Recognition of a Bacteroides APOBEC-like N-terminal domain-containing protein by a minibinder

A lysine, with a long hydrocarbon stem and a charged tip, stood beside a patch of leucines and isoleucines on the target, an APOBEC-like N-terminal domain-containing protein from Bacteroides.

Target sequence: MKSLYLIVICFLFFSCNHNTRRNKQIVDWIGTTISIPQHIDTICVHPTNKNFDLKHKESYKILVYVDSIACTSCNLDLYLWNELITETSKEISNKVTFLFYCQPRSEERNALRNLMKRDRFLLPIYIDEYNKIGIQNNFIKEFNYECFLLDQENKILLIGDPTQNMKLWNLYKETIKSNHI

Starting binder, 68 residues: GLSPEERIQEKHKEFLKILRKQLEIMLEAANAGDKSEEQKAKNEAAVEVGLKELGRRFMAREYAALAQ

In silico complex, binder last:
Amino acid sequence: MKSLYLIVICFLFFSCNHNTRRNKQIVDWIGTTISIPQHIDTICVHPTNKNFDLKHKESYKILVYVDSIACTSCNLDLYLWNELITETSKEISNKVTFLFYCQPRSEERNALRNLMKRDRFLLPIYIDEYNKIGIQNNFIKEFNYECFLLDQENKILLIGDPTQNMKLWNLYKETIKSNHI
Amino acid sequence: GLSPEERIQEKHKEFLKILRKQLEIMLEAANAGDKSEEQKAKNEAAVEVGLKELGRRFMAREYAALAQ
């Protein structure tokens, strides 16, 4: 009982500083260029999906990053991502590529594969076992789970999970459609 | 068409528009719940400082790229 109250009180105090940390992340990272590693193995539950990566060289990218500390199956709500992917295929399909870079632990991989089947998630998930993308971009100091909108040169335009905020998702779409930055 | 400098100015205008919208979305989330007027004012000031600094960095990067 007493430890629960202490945990709740500490949580309330720390929530006051959250905006300052997010503002600093935006200021530090917006406009920087992401290095996307090549030759990363994938999990894909759709056996006929091949050569999809060739389409995204000249497109905007929505990069989803989940490190080994975060629970991949807990943080990736694949049903919600499917809704966004489906919406973009109708409105902006030739302008954006979705990239999922994750480091699921070995025991987590079958659960992830089962979730991809259950939710009919057809895109590959890059299994970046050694966290190449996180290390070469210094993400390990900042993020466990994060989403980025990248321009055609992989420059960060927006930061934040659009499955959790419809205004942010609308801003993602508006930014991609504007094609000016 | 547009000169290189005019393209940079148009890019700058669009960049600031998108950035302000992003920071306002975050400001709305940060001000959710029972926040004091003092805390809301601090959050708003942080948005304006961020816009100014990022706008300056964007222009510096664009002009550096043009010089190459």

Helix 1 of the binder ran past that lysine, target K167, and across target L158, L168 and L171. Helix 2 lay against target I26, V27 and I30. All structures were computed, and every verdict on binding was a prediction from a modelled interface, not a measurement. Each variant was made from the best design so far, called the working design, and compared with it.

1. K21R replaced a helix 1 lysine that rested on target L171 and formed a salt bridge with target E174. Predicted engagement was comparable to that of the working design, and the edit was not kept. Arginine made the same contacts, suggesting that either long cation suited the position.

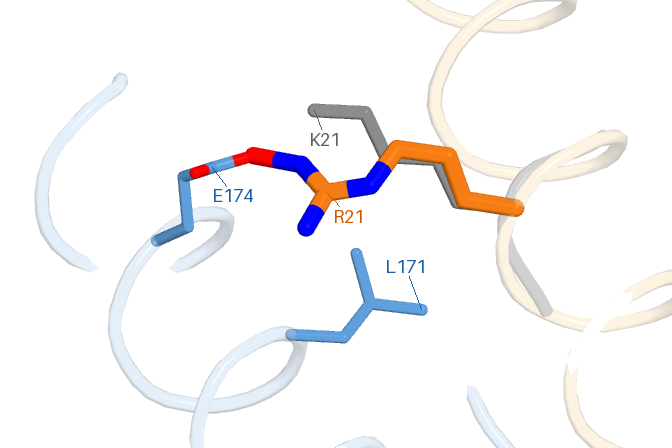
K21R beside target L171 and E174, with the old side chain gray, the new one orange and target residues blue. Only one of the repeated predictions is pictured each time, with dashes for its possible hydrogen bonds; the text follows the consensus of the predictions, so the two can differ.

2. R57H changed a helix 2 arginine that hydrogen-bonded to the backbone of target V27. The edit weakened predicted binding and was dropped. Histidine held no steady contact, probably because it lacked the reach.

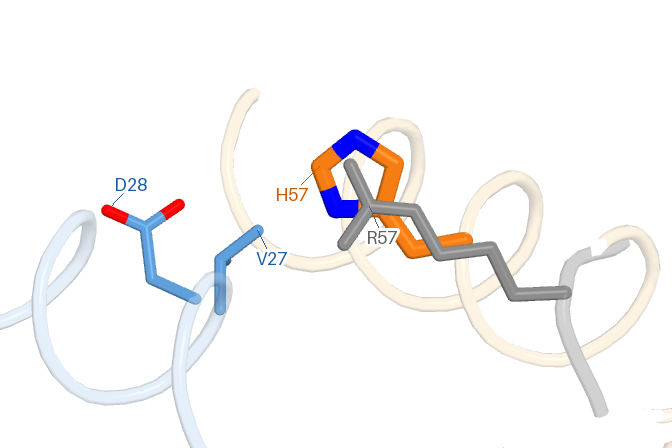
R57H with target V27 and D28.

3. E14L altered a helix 1 glutamate lying against target H180 and I181. Incorporating it left expected affinity about the same, and glutamate stayed. Leucine touched the same residues, so the charge appeared dispensable.

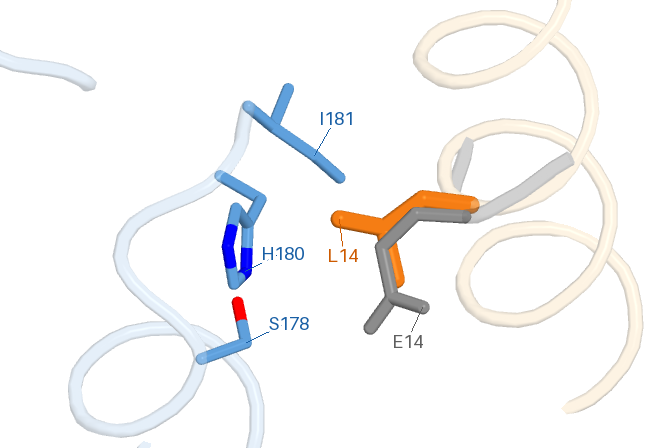
E14L with target S178, H180 and I181.

4. K21R, Q22L and V49E came together. Binder K21 touched target L171 and E174, Q22 lay on target L158 and hydrogen-bonded to the backbone of target I159, and V49 in helix 2 had no steady partner. The set amounted to a large predicted upgrade and became the working design. R21 preserved the lysine's contacts, L22 kept target L158 without the hydrogen bond, and E49 stayed unengaged. Binder L19 gained target I30, while binder M26 lost target R22. Leucine may have suited the nonpolar patch better, but no variant isolated Q22L.

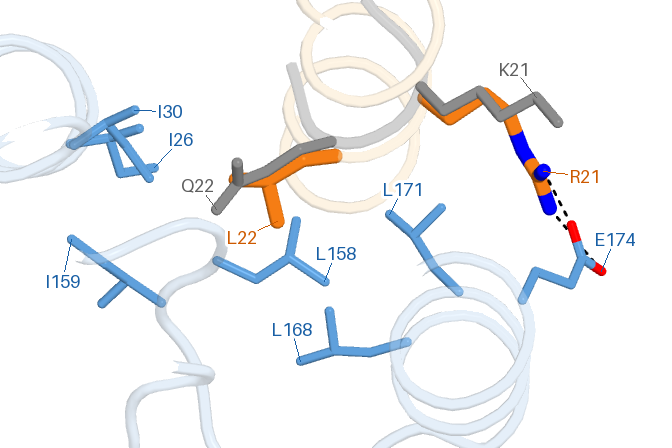
Q22L and K21R with target residues including L158, I159, L171 and E174.

5. A46F enlarged a helix 2 alanine that grazed target N19 and N23. The binder bearing it was predicted to hold less well than the working design and was set aside. The ring met target T20, N23 and K24, while binder N43 lost target N19. This polar stretch seemed a poor home for aromatic bulk.

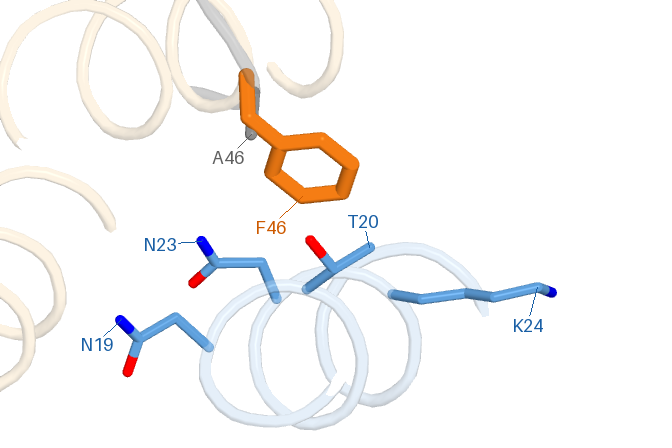
A46F with target N19, T20, N23 and K24.

6. E28W replaced the helix 1 glutamate that formed a salt bridge with target K167. Predicted engagement fell sharply, and the edit was rejected. No reliable bound arrangement emerged, plausibly because the charge pair had helped to position the helix.

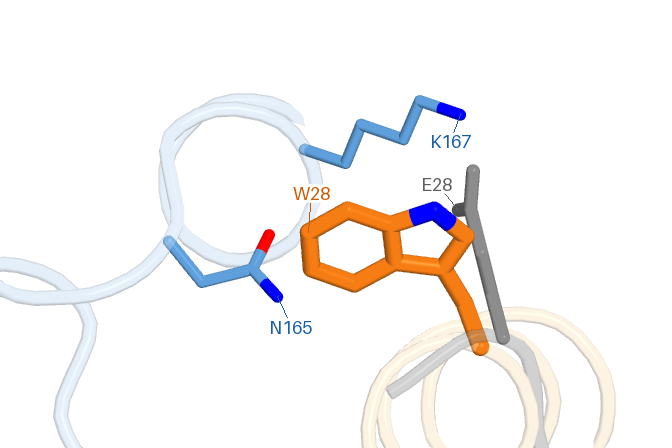
E28W laid onto the earlier design's pose, with target N165 and K167.

7. I25L, Q39M and E53H were combined. Binder I25 in helix 1 nestled against target K167, L168 and L171; in helix 2, Q39 brushed target C16 and E53 leaned on target V27. The edits greatly weakened predicted binding and were discarded. The binder could not be placed with confidence, and no single edit could be blamed.

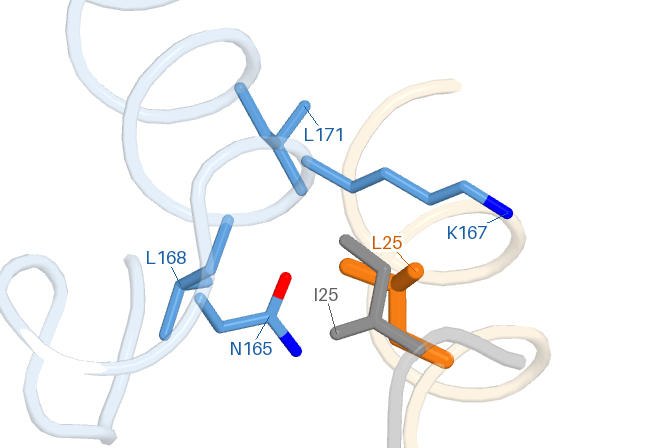
I25L with target N165, K167, L168 and L171.

8. I18W changed a helix 1 isoleucine in light contact with target L158, L171 and T175. Incorporating it cut expected affinity steeply, so it was not retained. Tryptophan pressed on target L157 and L158 and hydrogen-bonded to target T175. Despite some further gains, binder F15 and L19 lost target I30, and binder R61 lost target G31. The large ring may have levered those contacts apart.

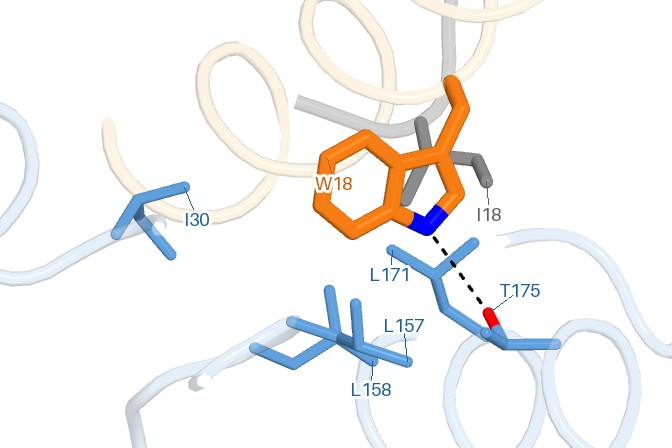
I18W with target I30, L157, L158, L171 and T175.

9. E14A, L23F and V47I spanned both helices. Binder E14 had no steady partner at this stage, L23 rested on target I26, and V47 skimmed target N23. The set was about neutral for predicted binding and was not adopted. F23 spread across target N23, I26 and V27, A14 grazed target H180, and I47 had no lasting contact. Losses elsewhere, including a salt bridge from binder R57 to target D28, may have offset the added packing.

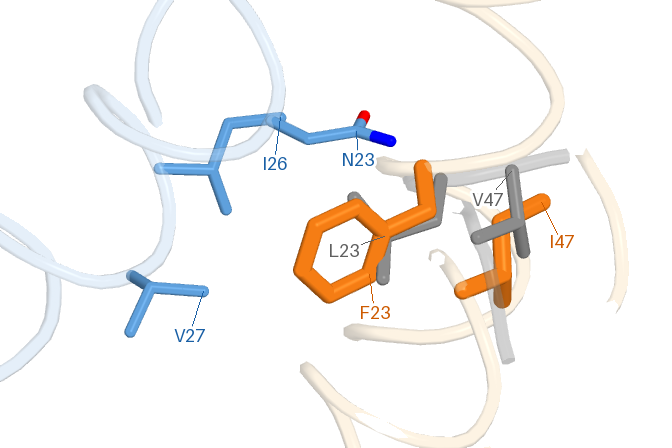
L23F and V47I with target N23, I26 and V27.

10. Q39W replaced the helix 2 glutamine that brushed target C16. The binder bearing it was predicted to hold about as well as the working design, which stood. Tryptophan only grazed target N19, suggesting a peripheral position. Binder A46 gained a backbone hydrogen bond to target N23, while binder N43 lost target N19.

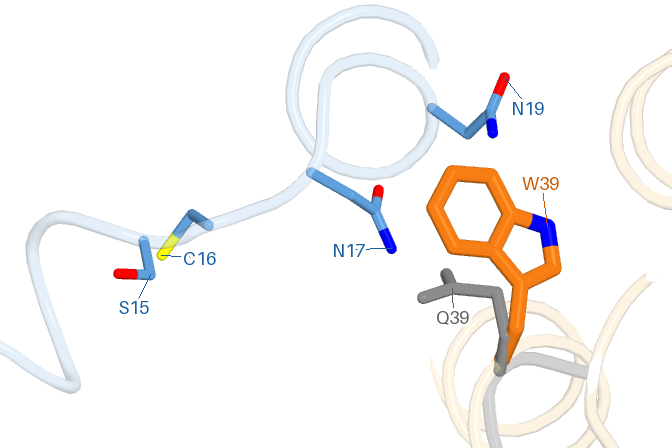
Q39W with target S15, C16, N17 and N19.

11. I18T revisited the isoleucine that lightly touched target L158, L171 and T175. Predicted engagement improved, and this variant became the working design. Threonine touched the same residues just as lightly, so the contacts did not explain the gain. Taken with I18W, the result suggested limited room here.

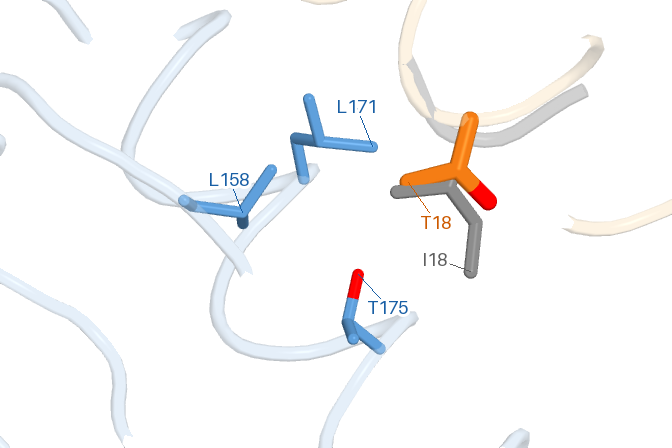
I18T with target L158, L171 and T175.

12. A46F was applied to the new working design, whose alanine just reached target N23. The edit severely weakened predicted binding and was dropped. Phenylalanine lay against target T20 and N23, and binder M26 settled on target I26. Again, the ring seemed ill matched to its polar surroundings.

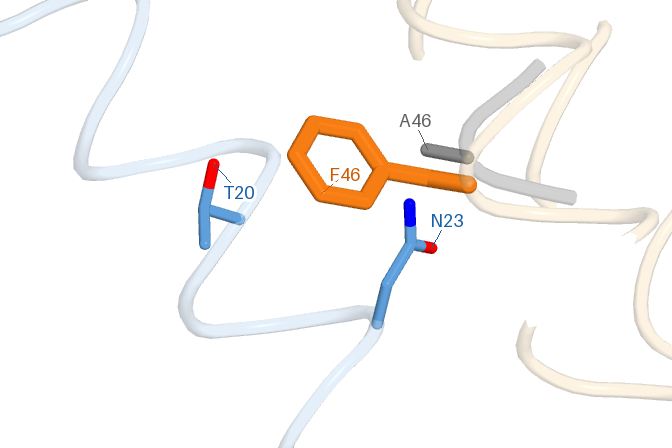
A46F with target T20 and N23.

13. M26L exchanged a helix 1 methionine in glancing contact with target N19, R22, I26, I159, G160 and L168. Incorporating it reduced expected affinity, and methionine stayed. Leucine packed against target I26 alone. A flexible, unbranched chain probably followed this uneven surface better.

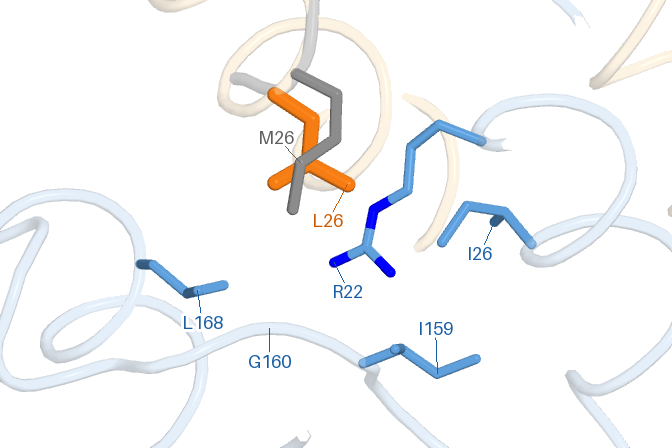
M26L with target R22, I26, I159, G160 and L168.

14. E14P, A46F and G55A were made together. Binder E14 lay on target H180, A46 grazed target N23, and G55 in helix 2 had no steady partner. The set was a predicted downgrade and was not kept. P14 lost the histidine contact, F46 met target T20, and A55 remained unengaged. New packing elsewhere, such as binder F15 on target L157, did not compensate. The result fitted the earlier A46F variants, although proline could also have strained helix 1.

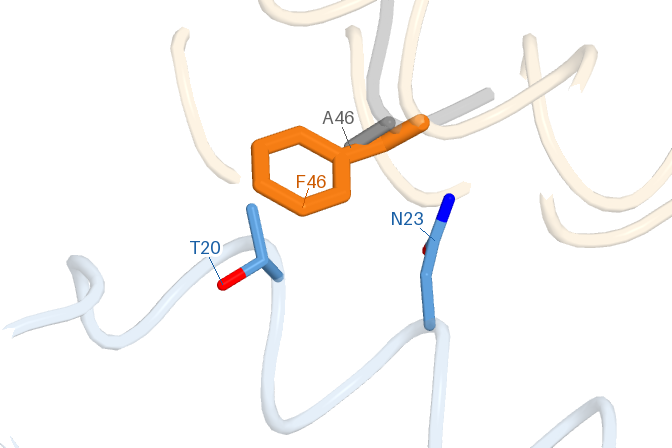
A46F beside target T20 and N23.

15. E28M changed the glutamate paired with target K167. The binder bearing it was predicted to hold far less well and was rejected. Its placement on the target was uncertain. Since slender methionine fared like bulky tryptophan, the missing negative charge was the likelier cause.

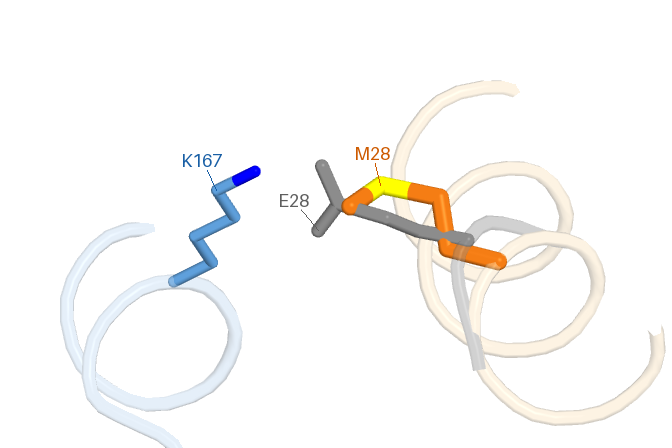
E28M with target K167.

16. L22I swapped the helix 1 leucine on target L158 for its isomer. Predicted engagement declined, and leucine was retained. The binder shifted: I22 met target L171, and M26 reached target I30, L158 and I159. Binder F15 and L19 left target I30, and binder R21 left target L171. Branching nearer the backbone may have forced a less favorable seating.

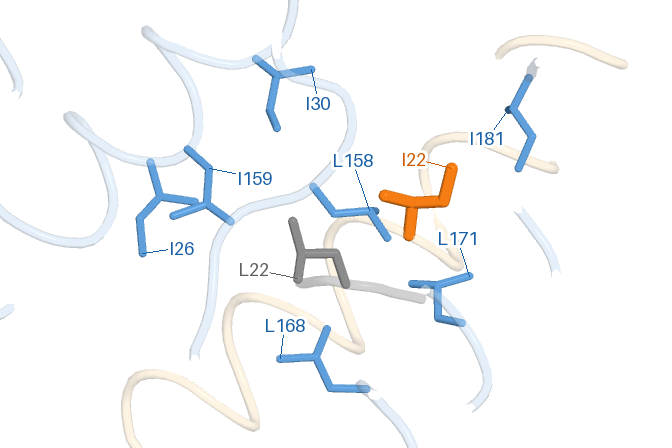
L22I with target residues including I30, L158, I159 and L171.

17. E14Q, F15I and R57Y were introduced jointly. Binder E14 touched target H180, and F15 touched target I30. Binder R57 lay against target V27, hydrogen-bonded to its backbone and paired with target D28. The edits greatly weakened predicted binding and were discarded. No dependable pose was found. Losing the arginine was a plausible cause, given R57H, but its share could not be separated.

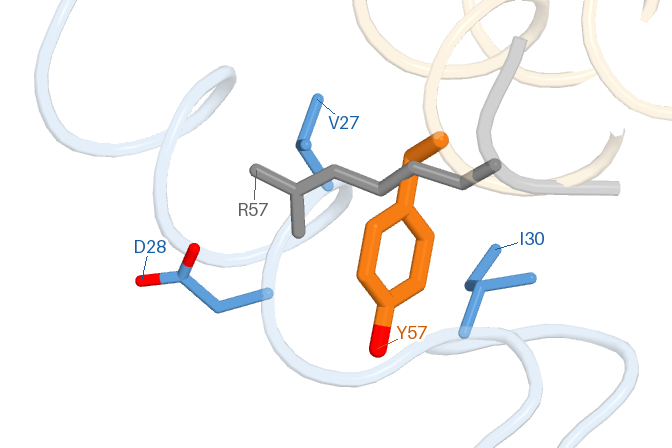
R57Y with target V27, D28 and I30.

The best design overall was variant 11, carrying I18T, K21R, Q22L and V49E. It was predicted to bind far better than the starting design, and its interface was modelled with confidence.

Final sequence: GLSPEERIQEKHKEFLKTLRRLLEIMLEAANAGDKSEEQKAKNEAAVEEGLKELGRRFMAREYAALAQ

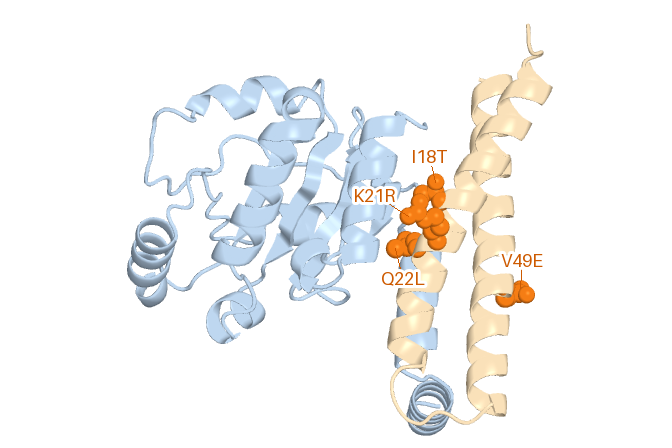
The final complex, with the target pale blue, the binder pale orange and side chains that differ from the start as orange spheres.

The predictions favored a nonpolar center flanked by charge pairs. In the center, binder L22 lay on target L158, and binder I25 on target K167, L168 and L171. Binder F15, L19, L23 and L54 together covered target I26, V27 and I30. Around these, the models favored glutamate at binder position 28 for target K167, a long cation at 21 for target E174, and arginine at 57 for target D28 and the V27 backbone. They also preferred compact threonine at binder position 18, flexible methionine at 26 and small alanine at 46, while tolerating leucine at 14 and tryptophan at 39. They disfavored large aromatic rings at binder positions 18 and 46, isoleucine at 22, and removal of the charge at 28 or 57.